Engineer: The target is uncharacterized protein C15A10.12c from Schizosaccharomyces pombe.

Target sequence: MVKPRLVFLSIAGPKDEQLYLEIIDPKEKHLLARYQYLGELSLDVINDLVNDGERTSNDCFLGLLGVEEDISTYAFYSNTKVKFILAVKAPDYVVKETEIRQLLRRIYTIHTHAVCNPFSMDLTPETLKTSIYFKESLHQLISDWNIH

Starting minibinder: DKDLEDNIRFLKSAIKKVKKIIKELAKNLKAARAAKDEKKAKKFKKLKKKEKRRLRRLRIYLREYQAELRAVRRANQ

Folding the sequences together gives this model.
């Protein structure tokens, strides 16, 4: 069974400040502006959902934000108001939302370990993209996704 | 160079789409006010403001990419 291809991950803080942005699919890296824009659209959708009382405090997974062509975008909103935006490509098969939910939960866990690790020097939400621990842990998770 | 040109093309297309949406929202807002439907007028005003914020950010990205392309071409001369 072929899992959807991971394309893009964006993480934003409580004030929508960019904490992390990576084009996961190397075939898409030439179109950074597309994913910058997709991230902005996704933040607007997330903020509408959470400010209009559409979220539950016990389930951080916001589900599918939207579909544009063959790209499906999913969101996760932590209790600390950190927003995780994941874009995947699944043009020819049904995406199993339970798998996306678990993937986002694991990414949230890696983020939490990166920002709360007592051995991380000078690590803040704004410097997450320079975290070796976060990058290595994320890329291991992506590798496991592509195998399983 | 090629990647920058592709990104600029994408941004110009996105700006065109957002401008069209703003036009339609302005039309819908005018119609809602003429019908004295305050609930719809408030909704369309809010949506139009949101799309104007998107347009401003897209224009910022476009200027940055255009500036980067000029710098790359100058360095290659």
């Amino acid at each position: 069974m072929v899992k959807p291809r991971l394309v893009f991950l964006s993480i934003a803080g409580p004030k929508d400040e960019q904490l992390y942005l990576e084009i996961i699919d190397p075939k898409e890296k030439h179109l950074l502006a597309r994913y910058q824009y997709l991230g902005e659209l996704s933040l607007d959708v997330i903020n509408d959902l959470v400010n209009d009382g559409e979220r539950t405090s016990n389930d951080c997974f916001l589900g599918l934000l939207g579909v544009e062509e063959d790209i499906s975008t999913y969101a996760f909103y932590s209790n600390t108001k950190v927003k995780f935006i994941l874009a995947v490509k699944a043009p020819d098969y049904v995406v199993k939302e339970t798998e996306i939910r678990q993937l986002l939960r694991r990414i949230y866990t890696i983020h939490t370990h990166a920002v709360c690790n007592p051995f991380s020097m000078d690590l803040t939400p704004e410097t997450l993209k320079t975290s070796i621990y976060f990058k290595e842990s994320l890329h291991q998770l992506i590798s496991d996704w592509n195998i399983h | 160079d090629k990647d920058l040109e592709d990104n600029i093309r994408f941004l110009k297309s996105a700006i065109k789409k957002v401008k069209k949406i703003i036009k339609e929202l302005a039309k819908n807002l005018k119609a809602a006010r003429a019908a004295k439907d305050e609930k719809k007028a408030k909704k369309f005003k809010k949506l139009k403001k949101k799309e104007k914020r998107r347009l401003r950010r897209l224009r910022i990205y476009l200027r940055e990419y255009q500036a980067e392309l000029r710098a790359v071409r100058r360095a290659n001369q």

Analyst: Every structure and effect described here is a model's prediction, not a measurement.

Engineer: What does F10→I do in the binder's first helix?

Analyst: Predicted binding is about unchanged, so the start remains the incumbent. F10 lies against target A33, R34 and Y37. With isoleucine the binder cannot be placed reliably, so contacts cannot explain the tie.

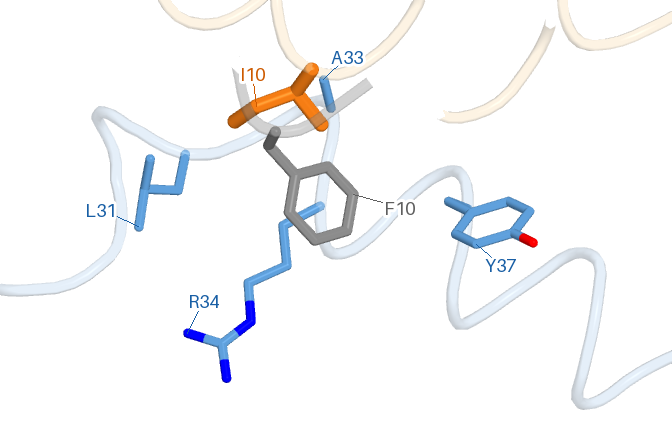
F10→I near target L31, A33, R34 and Y37, with the old side chain gray, the new one orange and target residues blue. Here and below, any dashes link polar atoms that lie close in one sampled model; a bond that most other predictions lack is treated as absent in the text.

Engineer: And D3→T + R54→W, one in each helix?

Analyst: Predicted affinity holds level, and neither is kept. T3 still touches target H30. Tryptophan gives up the salt bridge to target D44 but rests against E40, L41 and D44. Binder K50 and R53 now pair with that aspartate, perhaps compensating.

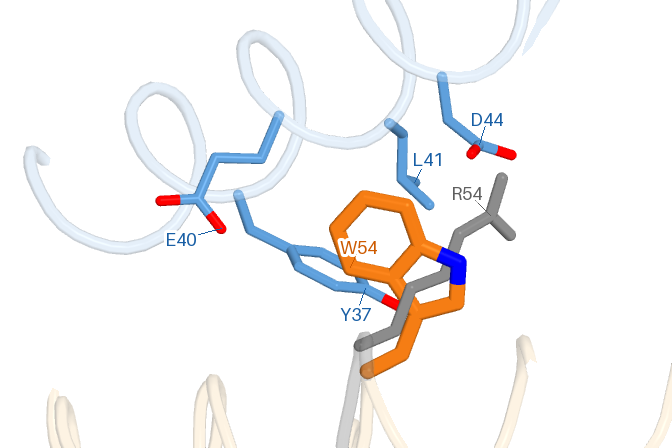
R54→W beside target Y37, E40, L41 and D44.

Engineer: What about Y65→F, in the second helix?

Analyst: Predicted binding is much the same, so Y65 stays. Removing the hydroxyl costs hydrogen bonds to target Q36 and the A33 backbone, while the ring lies against L32 and A33. Those bonds seem dispensable here.

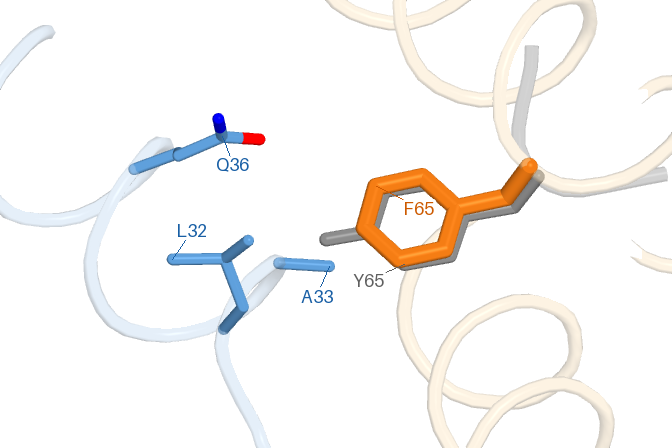
Y65→F beside target L32, A33 and Q36.

Engineer: How does Y61→K fare, one turn earlier?

Analyst: Predicted affinity rises sharply, making this candidate the incumbent. Tyrosine leaned on target Q36 and E40 and hydrogen-bonded to E40, whereas lysine bonds to Q36, which binder Y65 releases. Binder D6 also reaches target H30, and binder K17 pairs with target E68, so the gain may reflect a wider adjustment.

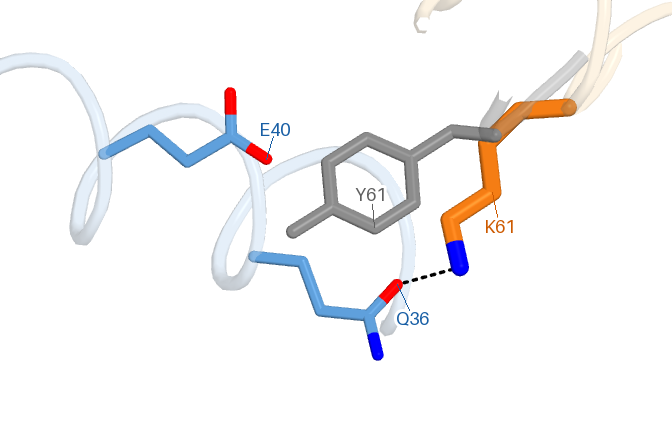
Y61→K beside target Q36 and E40.

Engineer: What comes of K46→R?

Analyst: Predicted binding is essentially unchanged, and the incumbent stands. Neither residue holds a target contact, although binder K50 gains a salt bridge to target D44.

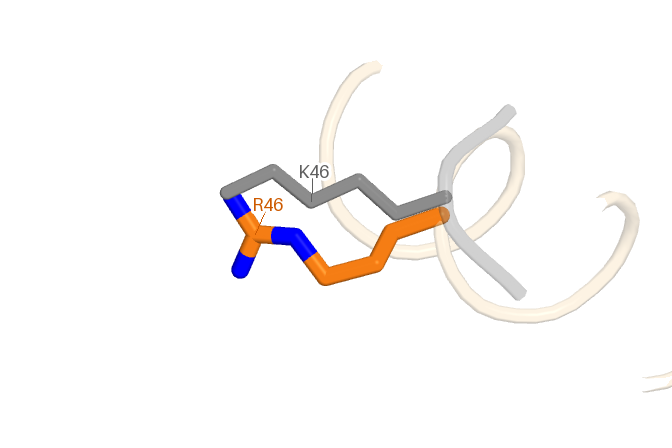
K46→R, with no target residue near enough to draw.

Engineer: And N7→Q + A14→W + R57→K?

Analyst: Predicted binding is far weaker, and all are dropped. In the incumbent, N7 bonds to the target backbone at H30, L32 and A33, A14 touches target Y37, and R57 pairs with target E40. The candidate has no dependable placement, and no mutation can be blamed alone.

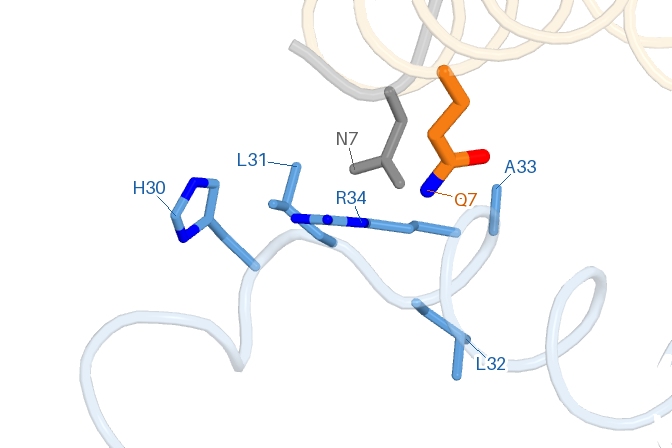
N7→Q near target H30, L31, L32, A33 and R34.

Engineer: What does R54→I do?

Analyst: Predicted affinity falls steeply, so R54 stays. Arginine lies along target Y37 and L41 and pairs with D44, while isoleucine leaves the docking uncertain. Tryptophan was tolerated in an earlier background, so reach may matter as well as charge.

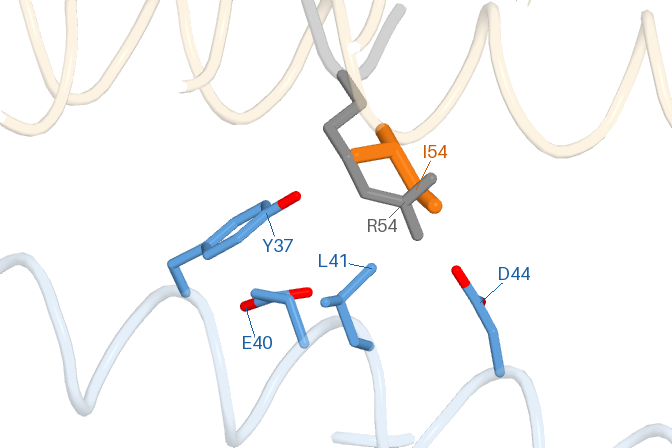
R54→I near target Y37, E40, L41 and D44.

Engineer: How about K46→R + Y65→H?

Analyst: The pair greatly reduces predicted binding and is set aside. Y65 rested on target A33, and the new arrangement is unreliable. Since K46→R alone was neutral, histidine is the likelier cause in this background.

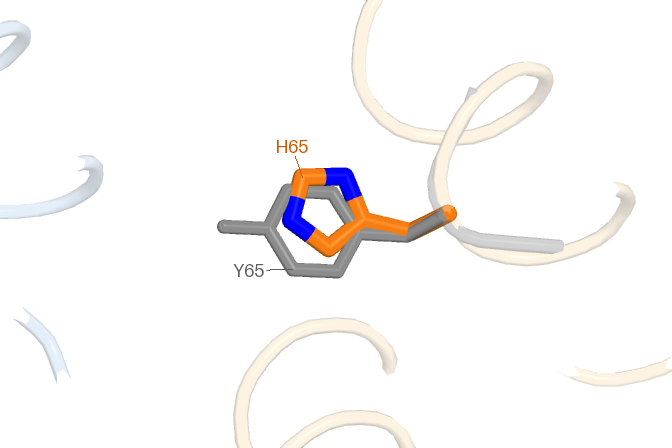
Y65→H, with the old binder overlaid on the new pose and no target residue near enough to draw.

Engineer: And K46→R + K61→Y + Y65→H?

Analyst: Predicted binding is slightly improved, and this becomes the incumbent. Y61 hydrogen-bonds to target Q18 and E40. H65 moves from target A33 to L32 and bonds to Q36, previously the partner of binder K61. R46 has no lasting contact. Only position 61 differs from the preceding candidate, so histidine appears to need the neighbouring tyrosine.

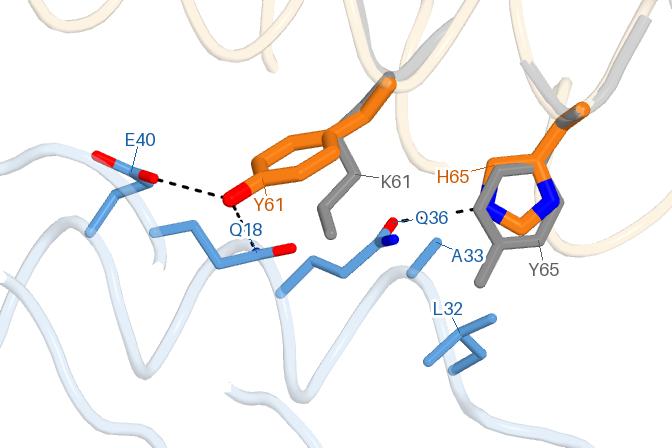
K61→Y + Y65→H by target Q18, L32, A33, Q36 and E40, with the old binder overlaid on the new pose.

Engineer: What happens with N7→A?

Analyst: Predicted binding is much weaker, so N7 is retained. Its amide bonds to the target backbone at H30 and A33, which a methyl group cannot do. No trustworthy pose remains, suggesting that these bonds anchor the first helix.

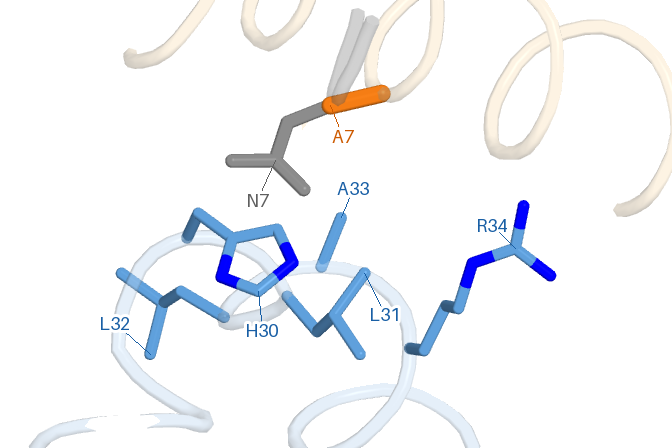
N7→A near target H30, L31, L32, A33 and R34.

Engineer: And R53→Y, in the second helix?

Analyst: Predicted affinity falls, and R53 stays. Salt bridges to target E40 and D44 give way to packing and a backbone hydrogen bond at D16, in a target loop. Binder E51 also ends up near target D44, probably adding repulsion.

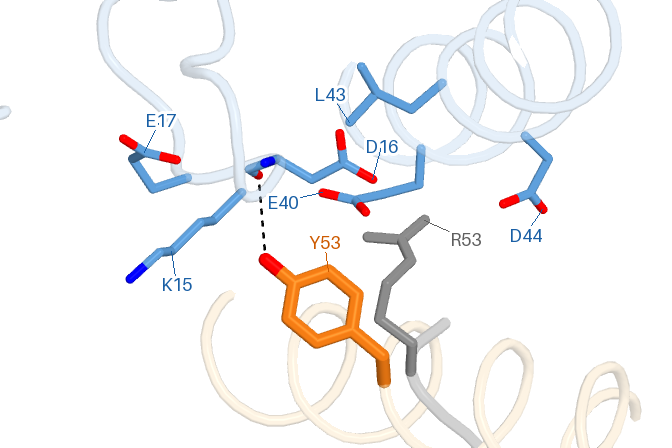
R53→Y among target K15, D16, E17, E40, L43 and D44.

Engineer: What does Y61→F give?

Analyst: A large drop in predicted affinity, so tyrosine remains. The ring still meets target Q36 and E40, but the hydrogen bonds to Q18 and E40 vanish. Given lysine's earlier result, this position seems to need a hydrogen-bond donor.

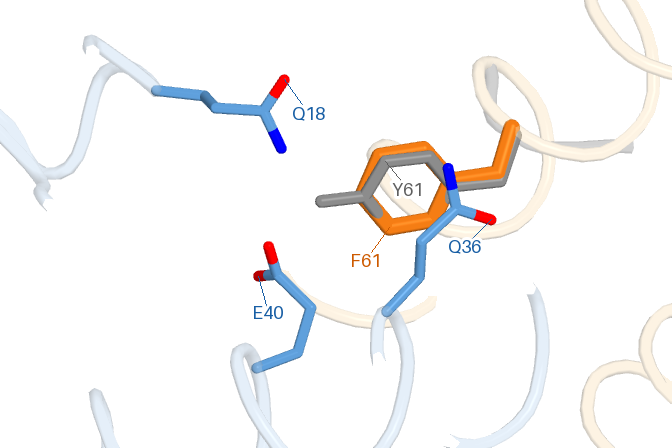
Y61→F beside target Q18, Q36 and E40.

Engineer: How does K50→Q + R57→A + L58→V compare?

Analyst: Predicted binding is greatly reduced, and the incumbent holds. K50 paired with target D48, R57 paired with target E40, and L58 leaned on target Y37. Removing positive charges and shortening the leucine plausibly unseats the helix, but the pose is uncertain and the effects cannot be separated.

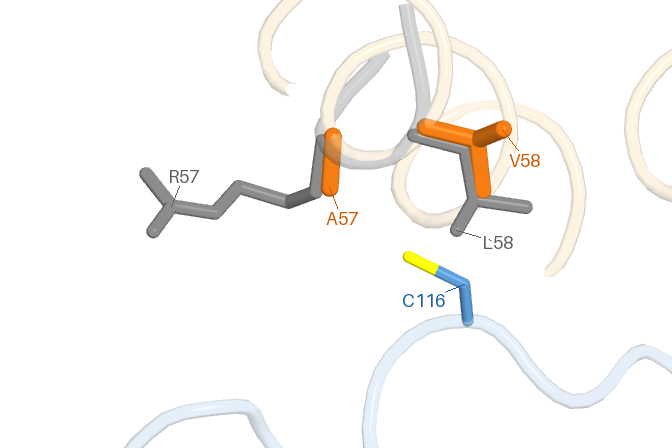
R57→A + L58→V near target C116, with the old binder overlaid on the new pose.

Engineer: And D3→H + N7→L + R53→Y?

Analyst: This candidate has far weaker predicted binding and is not kept. D3 touched target H30, leucine cannot make the side-chain hydrogen bonds of binder N7, and R53→Y was already harmful alone. Without a reliable pose, each one's share is unclear.

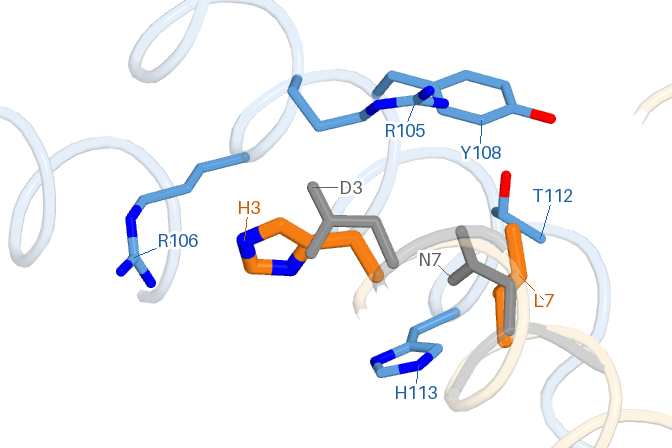
D3→H + N7→L near target R105, R106, Y108, T112 and H113, with the old binder overlaid on the new pose.

Engineer: What about R57→N?

Analyst: Predicted affinity falls a long way, leaving R57 in place. Asparagine hydrogen-bonds to target E40 and the D16 backbone, but apparently cannot replace the salt bridge to E40. Binder N7 also loses its bond to target H30.

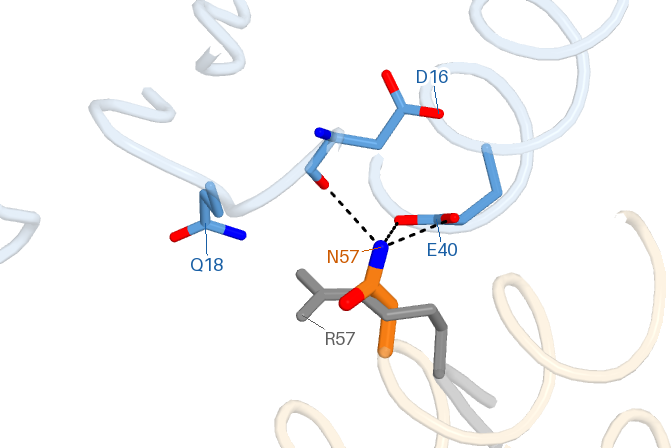
R57→N beside target D16, Q18 and E40.

Engineer: And K45→A + R57→Q + E64→Q?

Analyst: Predicted binding is reduced, so none carries forward. Binder positions 45 and 64 make no stable target contact before or after. Q57 touches target E40 without a salt bridge, and binder R53 loses its pairing with target D44. Lost charge at 57 is a likely cause, though not isolated here.

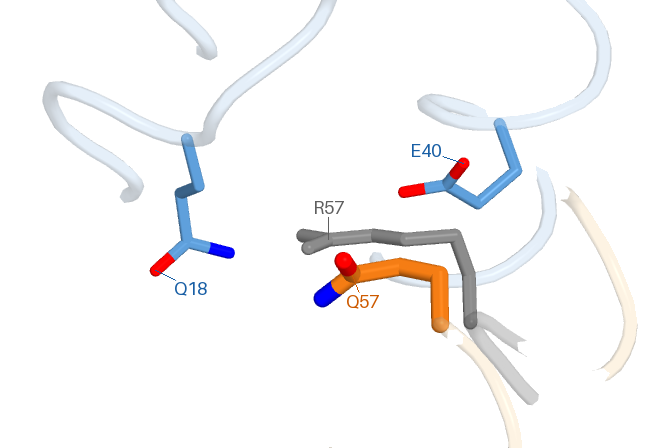
R57→Q beside target Q18 and E40.

Engineer: How does F10→W fare?

Analyst: Predicted binding is stronger, giving a new incumbent. Tryptophan covers the same target residues, A33, R34 and Y37, perhaps more fully with its larger ring. Binder R53 also gains a hydrogen bond to the backbone of target E40.

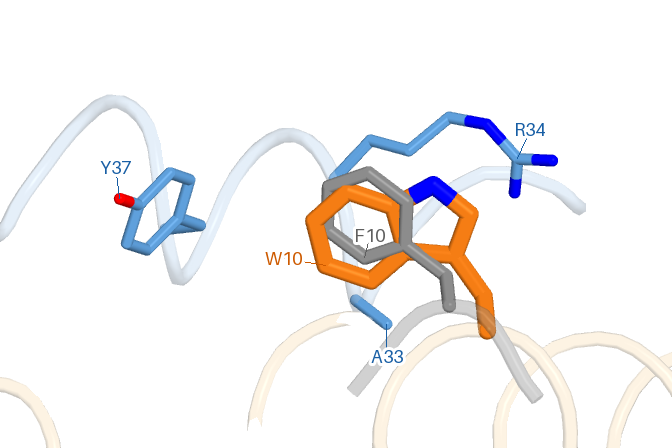
F10→W beside target A33, R34 and Y37.

Engineer: And W10→F + E51→H?

Analyst: Predicted affinity rises slightly, and both are kept. F10 has the same partners as tryptophan, and position 51 has no steady partner either way, so contacts do not explain the gain. Against the earlier F10 incumbent, only E51→H differs, and removing a negative charge near the target's acidic patch may help.

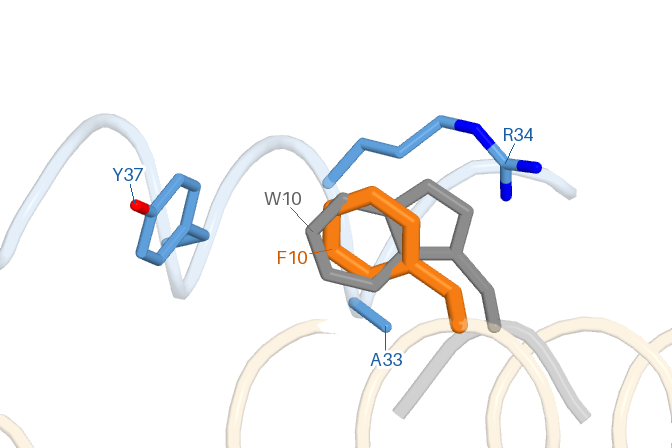
W10→F beside target A33, R34 and Y37.

Engineer: Which candidate is best overall?

Analyst: That one, which carries K46→R + E51→H + Y65→H relative to the start. Its predicted binding is far stronger than the start's, and its interface is modelled with confidence.

Final sequence: DKDLEDNIRFLKSAIKKVKKIIKELAKNLKAARAAKDEKKAKKFKRLKKKHKRRLRRLRIYLREHQAELRAVRRANQ

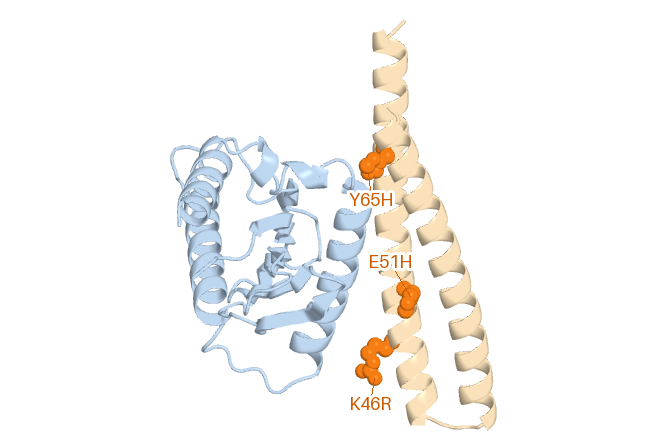
The final complex, with the target pale blue, the binder pale orange and side chains that differ from the start as orange spheres.

Engineer: What does this target want from a binder?

Analyst: On the first helix, the predictions favor asparagine at 7, bonding to the target backbone at H30 and A33, and an aromatic ring at 10 over target A33, R34 and Y37. On the second, they favor long, positive side chains, K50, R53, R54 and R57, facing target E40, D44 and D48, with binder L58 against target Y37. Position 61 does best with a hydrogen-bond donor, chosen together with 65: lysine with Y65, or tyrosine with H65.

They argue against alanine at 7, isoleucine at 54, phenylalanine at 61, neutral replacements at 53 or 57, K61 alongside H65, and possibly an acid at 51.